Q: The target is a glycerophosphodiester phosphodiesterase from Cyclobacteriaceae.

Target sequence: MKHFLFFAAFSCFLALSGFCQQDFRIHSHNDYLRKAPFWEAFEAGAASIEVDVILQENGLMVAHEKESIQPELTLKSIYLEPISEAKKQGKIVAFGFHLLIDCKTEAYATLDQVVKDASEFEEMLFSSQNPKGLKLIISGNRPKVEDYGKYPEWVFFDYQSMELTSDLPWEKIGMVSLSFSRFSTWKGSGGLPEEDRKKLEDFIALVHSFHKPVRFWASPDGETAWKTFNEMGVDYINTDQPGNARKFFMDL

Starting minibinder: SPTPEEQAEMDKMRAQMEEAYDKNLRPVFTRSELNAFLNAKDMDEMEKVFLPMLAKLLKYLAKKAQ

Computed backbone of the complex, before any changes:
Amino acid sequence: MKHFLFFAAFSCFLALSGFCQQDFRIHSHNDYLRKAPFWEAFEAGAASIEVDVILQENGLMVAHEKESIQPELTLKSIYLEPISEAKKQGKIVAFGFHLLIDCKTEAYATLDQVVKDASEFEEMLFSSQNPKGLKLIISGNRPKVEDYGKYPEWVFFDYQSMELTSDLPWEKIGMVSLSFSRFSTWKGSGGLPEEDRKKLEDFIALVHSFHKPVRFWASPDGETAWKTFNEMGVDYINTDQPGNARKFFMDL
Amino acid sequence: SPTPEEQAEMDKMRAQMEEAYDKNLRPVFTRSELNAFLNAKDMDEMEKVFLPMLAKLLKYLAKKAQ
Repeated sequence: MKHFLFFAAFSCFLALSGFCQQDFRIHSHNDYLRKAPFWEAFEAGAASIEVDVILQENGLMVAHEKESIQPELTLKSIYLEPISEAKKQGKIVAFGFHLLIDCKTEAYATLDQVVKDASEFEEMLFSSQNPKGLKLIISGNRPKVEDYGKYPEWVFFDYQSMELTSDLPWEKIGMVSLSFSRFSTWKGSGGLPEEDRKKLEDFIALVHSFHKPVRFWASPDGETAWKTFNEMGVDYINTDQPGNARKFFMDL
Repeated sequence: SPTPEEQAEMDKMRAQMEEAYDKNLRPVFTRSELNAFLNAKDMDEMEKVFLPMLAKLLKYLAKKAQ
């Protein structure tokens, strides 16, 4: 009886979910600036959660710039430790998101420290033995493309160039992202100019031909822009408002 | 308590639900709602979470059918 109702409830939701056609994912930009870092984006169902890191003598500080550093706010203290504890407590059953780590300091030294800190949590990280584990996507200052293969299985990279070729290390590339300003000066009011839309759609199709997701940063952040980007097939909707974006798409 | 086989099947269905959330249900449910459903241990917990979630999903689907 008890197990029968369990299976019936799950089967009901699985069947009904097939009628839900939606294809967007939320990227929580500069997530550490939310009132509840990590948790607001997680509750909103964000699929990508972004943190800026600055390498200092005593660790990886979470800040946009050096002047904003608070010694207690480290990659470990506000992301890795809370996520690990929540996973152990069953508050995270599946991740369903990656951490995008925007390195603001020298690429190799900063990434080496990211790897060192994250290795303390290796049991929750992606691997061939843990394919549902958490993935880290390195953005900002990144090593040379030819060095991507030297990092652990759970380290992936945000590729930020218009030059997409088949010889890139695609297995280590987690997404392709570019500044929206390379395509348009549109601010999210009215319609996106048709020639700009064409350029964006062509690039999205190119990224998708390599079977990778695309994100645009420095983009308009409001309902008109979110809807427009979703309609064009942008995979990660860049926003400082993950809760509002979720609610918009629920109500749309 | 479920048998080992029943537990394995329940775990498989939890994984299927997580995939359905990722693909289809992110705008409908919060992570807290999903996790309460995935972690429901008995009939009382399941009823408390399932019925409100079902109502919310049906309302969402009805709105999209207009």

A: Every structure and binding effect discussed here is a computational prediction, not a measurement.

Q: The first step is A15E, in the binder's first helix, where alanine has no steady contact with the target. Might this variant be expected to bind more poorly?

A: No; it should bind better. The glutamate forms a salt bridge with target K132, probably supplying both the reach and the charge that alanine lacks. This becomes the working design.

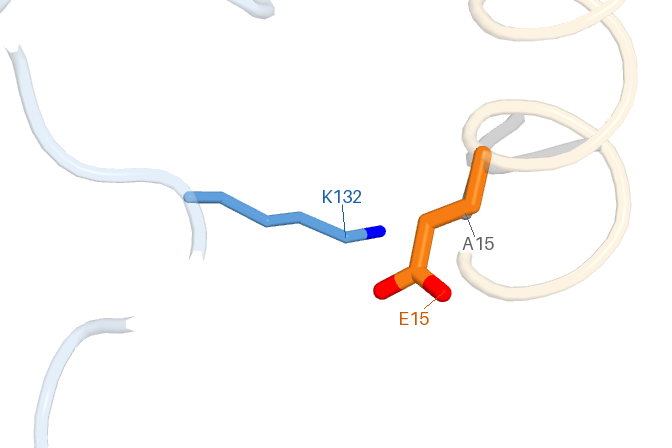
A15E beside target K132, with the old side chain gray, the new one orange and the target residue blue. Dashes in these pictures mark polar contacts in a single prediction; the description keeps to bonds found in a majority of the models.

Q: Binder D22, also in helix 1, forms a salt bridge with target R25. Does D22N bind more tightly or more loosely than the working design?

A: More tightly, by prediction, so it is kept. Asparagine gives up the salt bridge but hydrogen-bonds to the backbone of target A94 and rests against G96. A neutral amide can donate a hydrogen bond, which may suit this loop better.

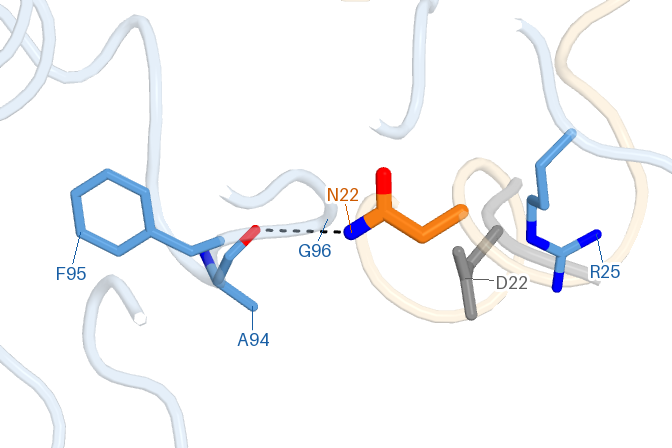
D22N with target R25, A94, F95 and G96.

Q: A20 in helix 1 grazes target L14 and S17, while T30 in the following loop hydrogen-bonds to target E43. After A20E/T30R, is binding more or less avid?

A: Far less avid, the prediction says. E20 hydrogen-bonds to target S17, and R30 pairs with target E43 but also approaches the positive R246. Repulsion may contribute, though the two mutations cannot be judged separately.

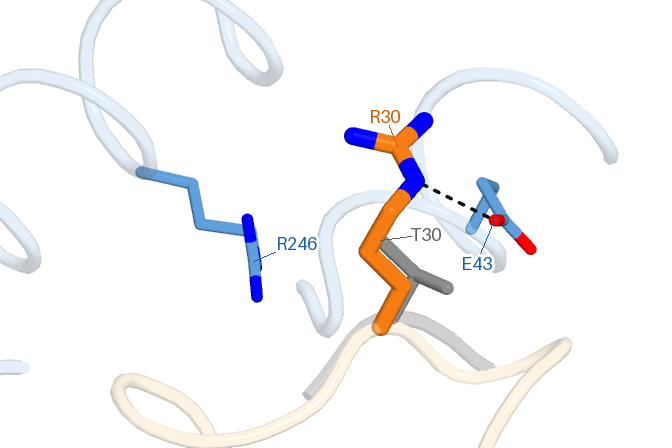
T30R with target E43 and R246.

Q: Might T30H alone, replacing that same partner of target E43, be expected to weaken binding?

A: Yes, much poorer binding is expected. Histidine lies against target R246 and loses the bond to E43. Both steps at this position suggest that the small threonine and its hydroxyl fit where larger side chains do not.

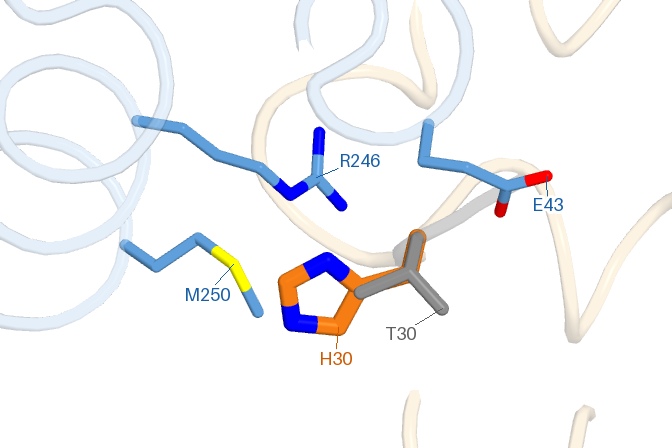
T30H with target E43, R246 and M250.

Q: Binder Q7 in helix 1 makes no lasting contact, and M43 in helix 3 touches target K2 and L5. Does Q7K/M43F tighten or loosen binding?

A: It is predicted to tighten it, and both mutations carry forward. K7 still has no steady partner, while F43 settles against target H3, F6 and F7. Aromatic packing is a plausible reason, although the phenylalanine is not tested alone.

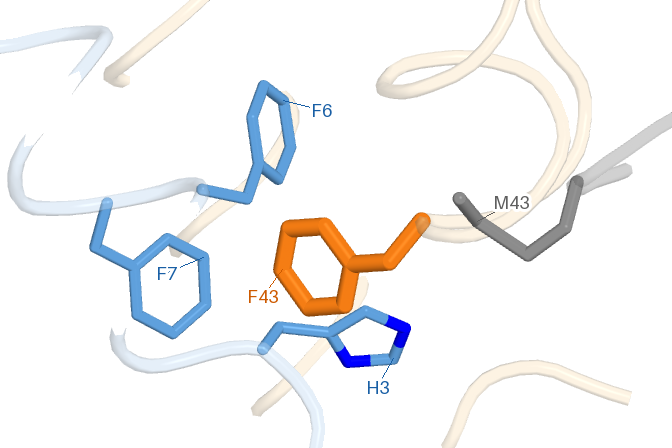
M43F with target H3, F6 and F7, the old binder laid onto the new pose.

Q: Q16 in the binder's first helix lies against target F10 and L14. After Q16I, does it bind more or less avidly?

A: Much less avidly, as modelled. Isoleucine touches the same two residues, while binder P27 loses its backbone hydrogen bond to target R246. The local contacts do not explain the drop; a side chain branched near the backbone may sit awkwardly in this helix.

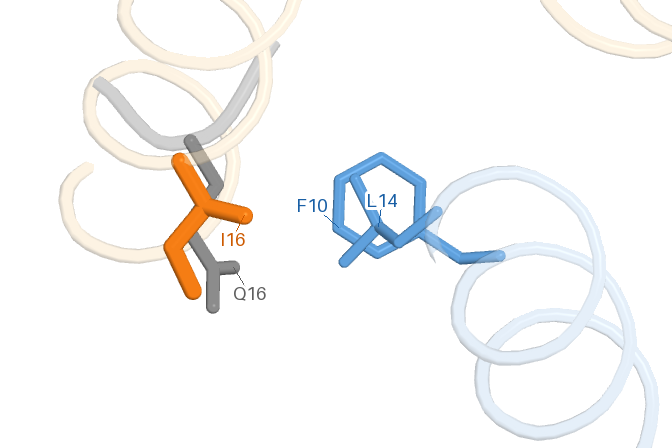
Q16I with target F10 and L14.

Q: Binder E47, in helix 3, leans on target F6. Might E47H bind more poorly?

A: No; predicted binding is similar. Histidine keeps the contact with F6, and its ring apparently adds nothing. The working design retains glutamate.

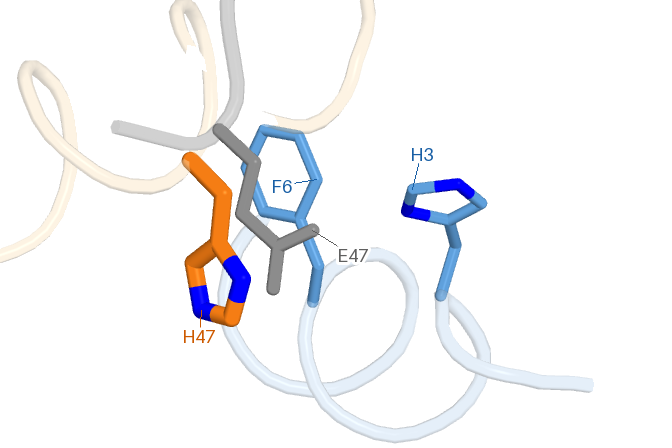
E47H with target H3 and F6.

Q: L57 in helix 3 sits against target F13 and L16. Would L57R bind more tightly or more loosely?

A: Far more loosely, according to the prediction. The variant cannot be placed reliably on the target, so its contacts are unknown. The likely problem is putting a charge against a hydrophobic surface.

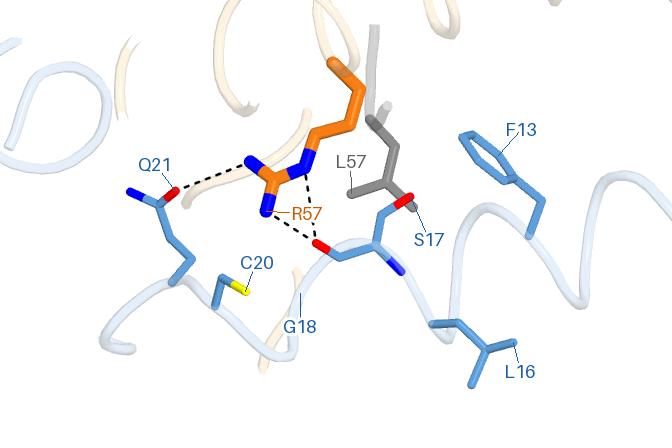
L57R with target F13, L16, S17 and nearby residues.

Q: Binder M13, in helix 1, meets target F6, F7 and F10. After M13I, is binding more or less avid?

A: Apparently neither; computed binding looks unchanged. Isoleucine reaches the same phenylalanines, suggesting that either hydrophobic side chain serves here. Methionine stays.

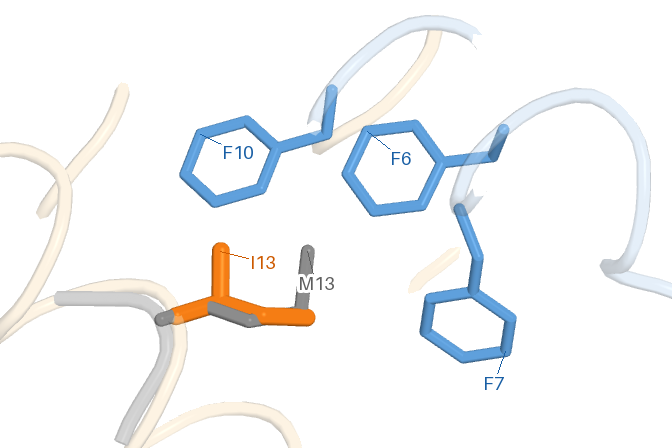
M13I with target F6, F7 and F10.

Q: E9 in helix 1 now has no steady partner, and L61 in helix 3 touches target L16 and F19. Might E9M/L61A be expected to bind more poorly?

A: No; it should bind better, and both mutations join the working design. M9 makes no steady contact, A61 keeps only target L16, and binder K63 gains a hydrogen bond to the backbone of target M250. A smaller residue may let the helix end settle differently, but neither mutation can be credited alone.

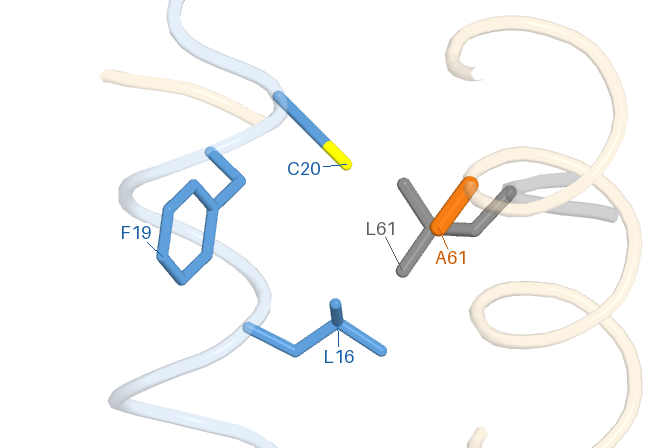
L61A with target L16, F19 and C20.

Q: Y21 in helix 1 just brushes target A44 and G45, as D44 in helix 3 does target K2 and H3. Does Y21N/D44L bind more tightly or more loosely?

A: Far more loosely, by prediction. Neither new residue holds a contact, and binder R31 loses its backbone hydrogen bond to target E43. The tyrosine might support the binder's own fold, but this pair leaves the cause open.

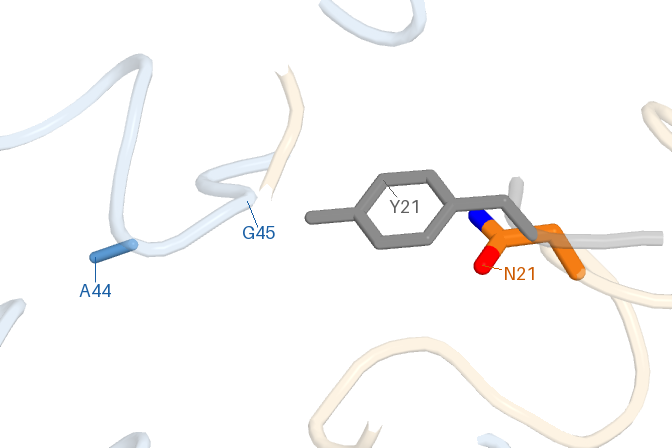
Y21N with target A44 and G45.

Q: F29, in the loop after the binder's first helix, rests on target F13. After F29V, is binding more or less avid?

A: Much less avid, as computed. V29 makes a backbone hydrogen bond to target R246 but no longer reaches F13, and binder T30 loses its bond to target E43. The large ring probably helps hold this loop in place.

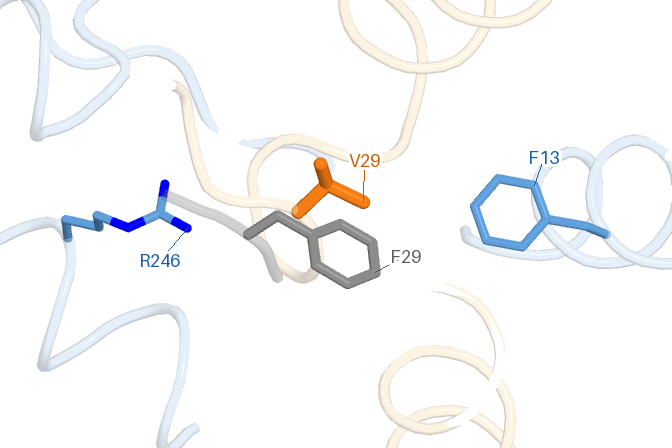
F29V with target F13 and R246.

Q: L25 in helix 1 contacts target F13 and S17, and M53 in helix 3 only skims F13. Might L25R/M53R weaken binding?

A: Yes, far poorer binding is expected. The binder shifts, its new R25 forming a salt bridge with target D23 and its R53 lying on target F13. Binder N24 and R26 lose hydrogen bonds to the target backbone. Charges around F13 seem a poor trade for hydrophobic packing, though either mutation could be responsible.

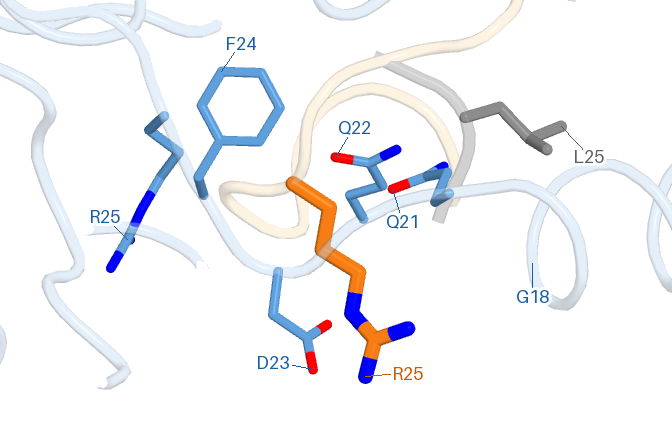
L25R with target Q21, Q22, D23 and their neighbours, the old binder laid onto the new pose.

Q: F29H/A61L changes the loop residue on target F13 and restores leucine where alanine touches target L16. Is binding tighter or looser?

A: Much looser, the prediction indicates. H29 still meets target F13, and L61 reaches target L16, F19 and C20, but binder R31 and S32 lose backbone hydrogen bonds to target E43. Given F29V, losing the phenylalanine is the likelier cause, though leucine may contribute.

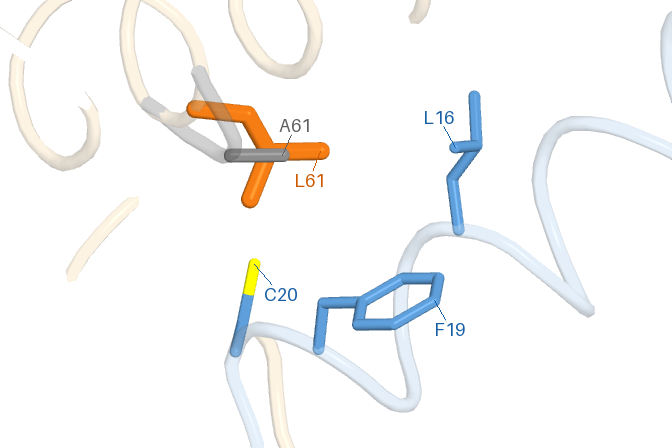
A61L with target L16, F19 and C20.

Q: E47L returns to the helix 3 glutamate beside target F6. Does the binder then bind more or less avidly?

A: Less avidly, as modelled. Leucine still touches F6, while binder A61 loses contact with target L16. Since histidine is tolerated, this position may prefer a polar side chain, but the contacts give no clear explanation.

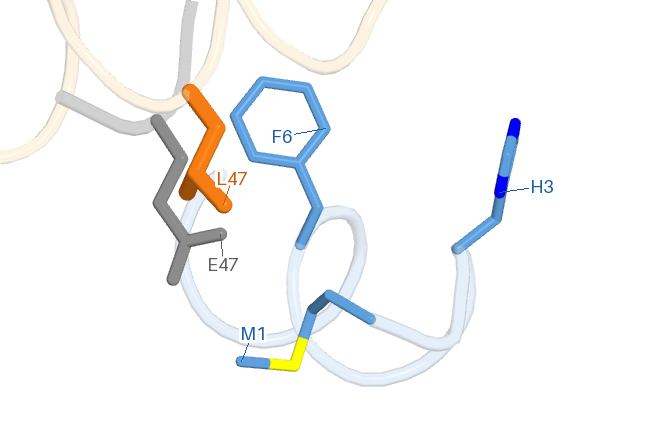
E47L with target M1, H3 and F6.

Q: Binder D44 in helix 3 lies at the fringe of target K2 and H3. Might D44N bind more poorly?

A: No; binding is expected to be similar. Asparagine only grazes target H3, so the negative charge here seems dispensable. The working design keeps aspartate.

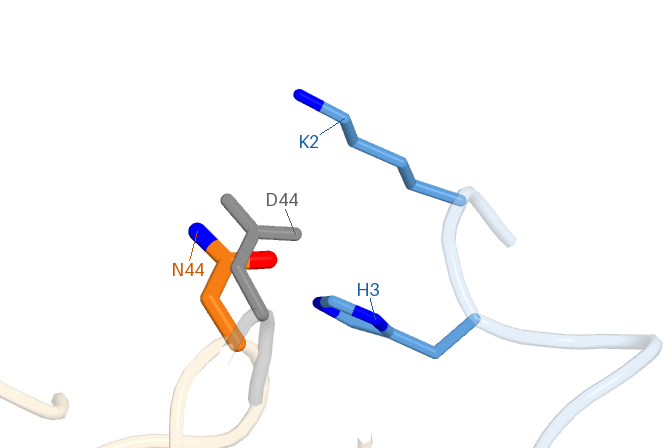
D44N with target K2 and H3.

Q: In helix 1, N24 hydrogen-bonds to the backbone of target S17, and R26 to that of target G45 and G96, despite the nearby positive charge of target R25. Does N24I/R26E tighten or loosen binding?

A: It is predicted to loosen it greatly. I24 lies against target S17 and Q21 without the hydrogen bond, and E26 makes only glancing contacts. The lost bonds probably outweigh any relief of repulsion, though each mutation's share is unknown.

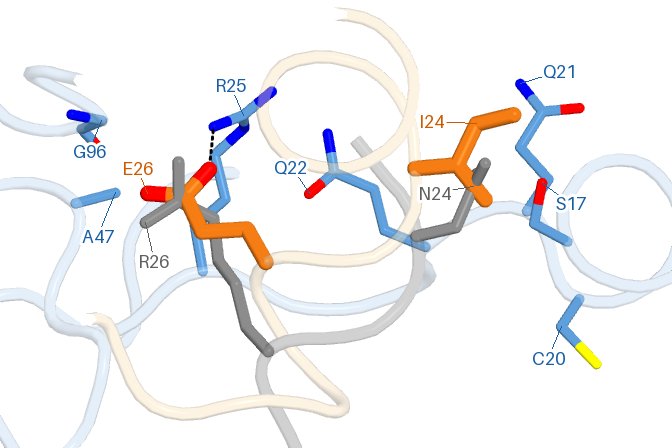
N24I/R26E with target S17, Q21, R25, A47 and G96.

Q: R31 in helix 2 rests on target F42 and E43, bonding backbone to backbone with the latter, and L58 in helix 3 touches target L16. After R31K/L58I, is binding more or less avid?

A: Less avid, by prediction. K31 keeps those contacts and adds hydrogen bonds to the backbone of target A94 and F95, while I58 scarcely reaches target L16. Looser packing may outweigh the new bonds, but the two effects are not separated.

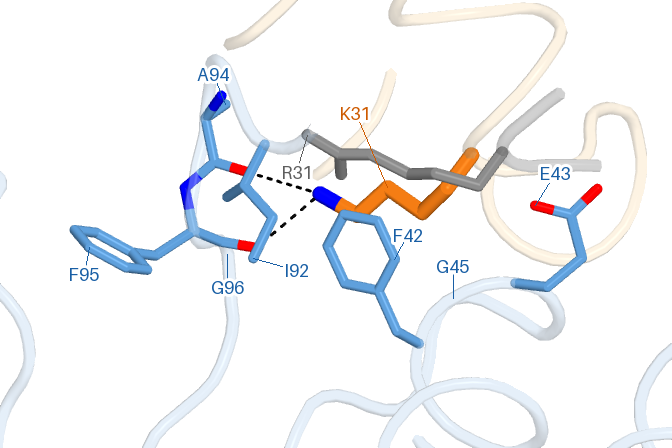
R31K with target F42, E43, A94 and F95.

Q: Which design comes out best overall?

A: The one carrying Q7K/E9M/A15E/D22N/M43F/L61A. It is predicted to bind far better than the starting design, and its interface is modelled with confidence.

Its sequence: SPTPEEKAMMDKMREQMEEAYNKNLRPVFTRSELNAFLNAKDFDEMEKVFLPMLAKLLKYAAKKAQ

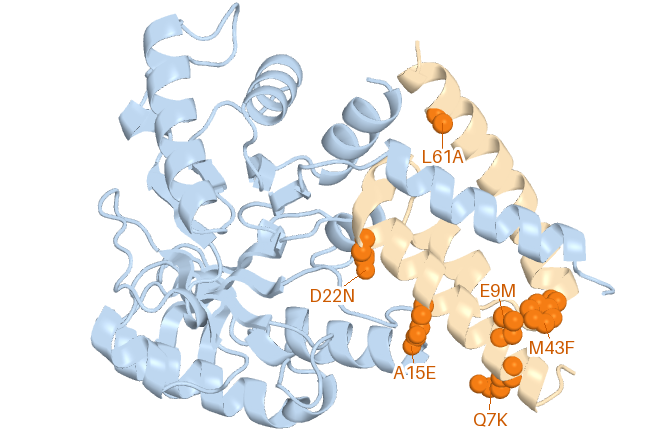
The whole final complex, with the target pale blue, the binder pale orange and side chains that differ from the start as orange spheres.

Q: What does this target want from a binder?

A: The predictions favor hydrophobic cover for the target helix bearing F6, F7, F10, F13 and L16. Binder M13, M17, L25, F29, F37, F43, F50, L54, L57 and L58 provide it, with isoleucine also tolerated at 13. Alanine suffices at 61, at least alongside M9.

They also favor well-placed polar groups: binder N24 and R26 bonding to the target backbone, and T30, S32 and the backbone of R31 holding target E43. Glutamate is preferred to alanine at binder position 15, although its salt bridge does not persist in the final model, and asparagine to aspartate at 22.

They argue against arginine in the packing around target F13, a bulky residue at binder position 30, and replacing F29. Extra hydrophobicity is no sure gain either: binder positions 16 and 47 both touch target phenylalanines, yet fare better with their polar side chains than with the aliphatic ones tried.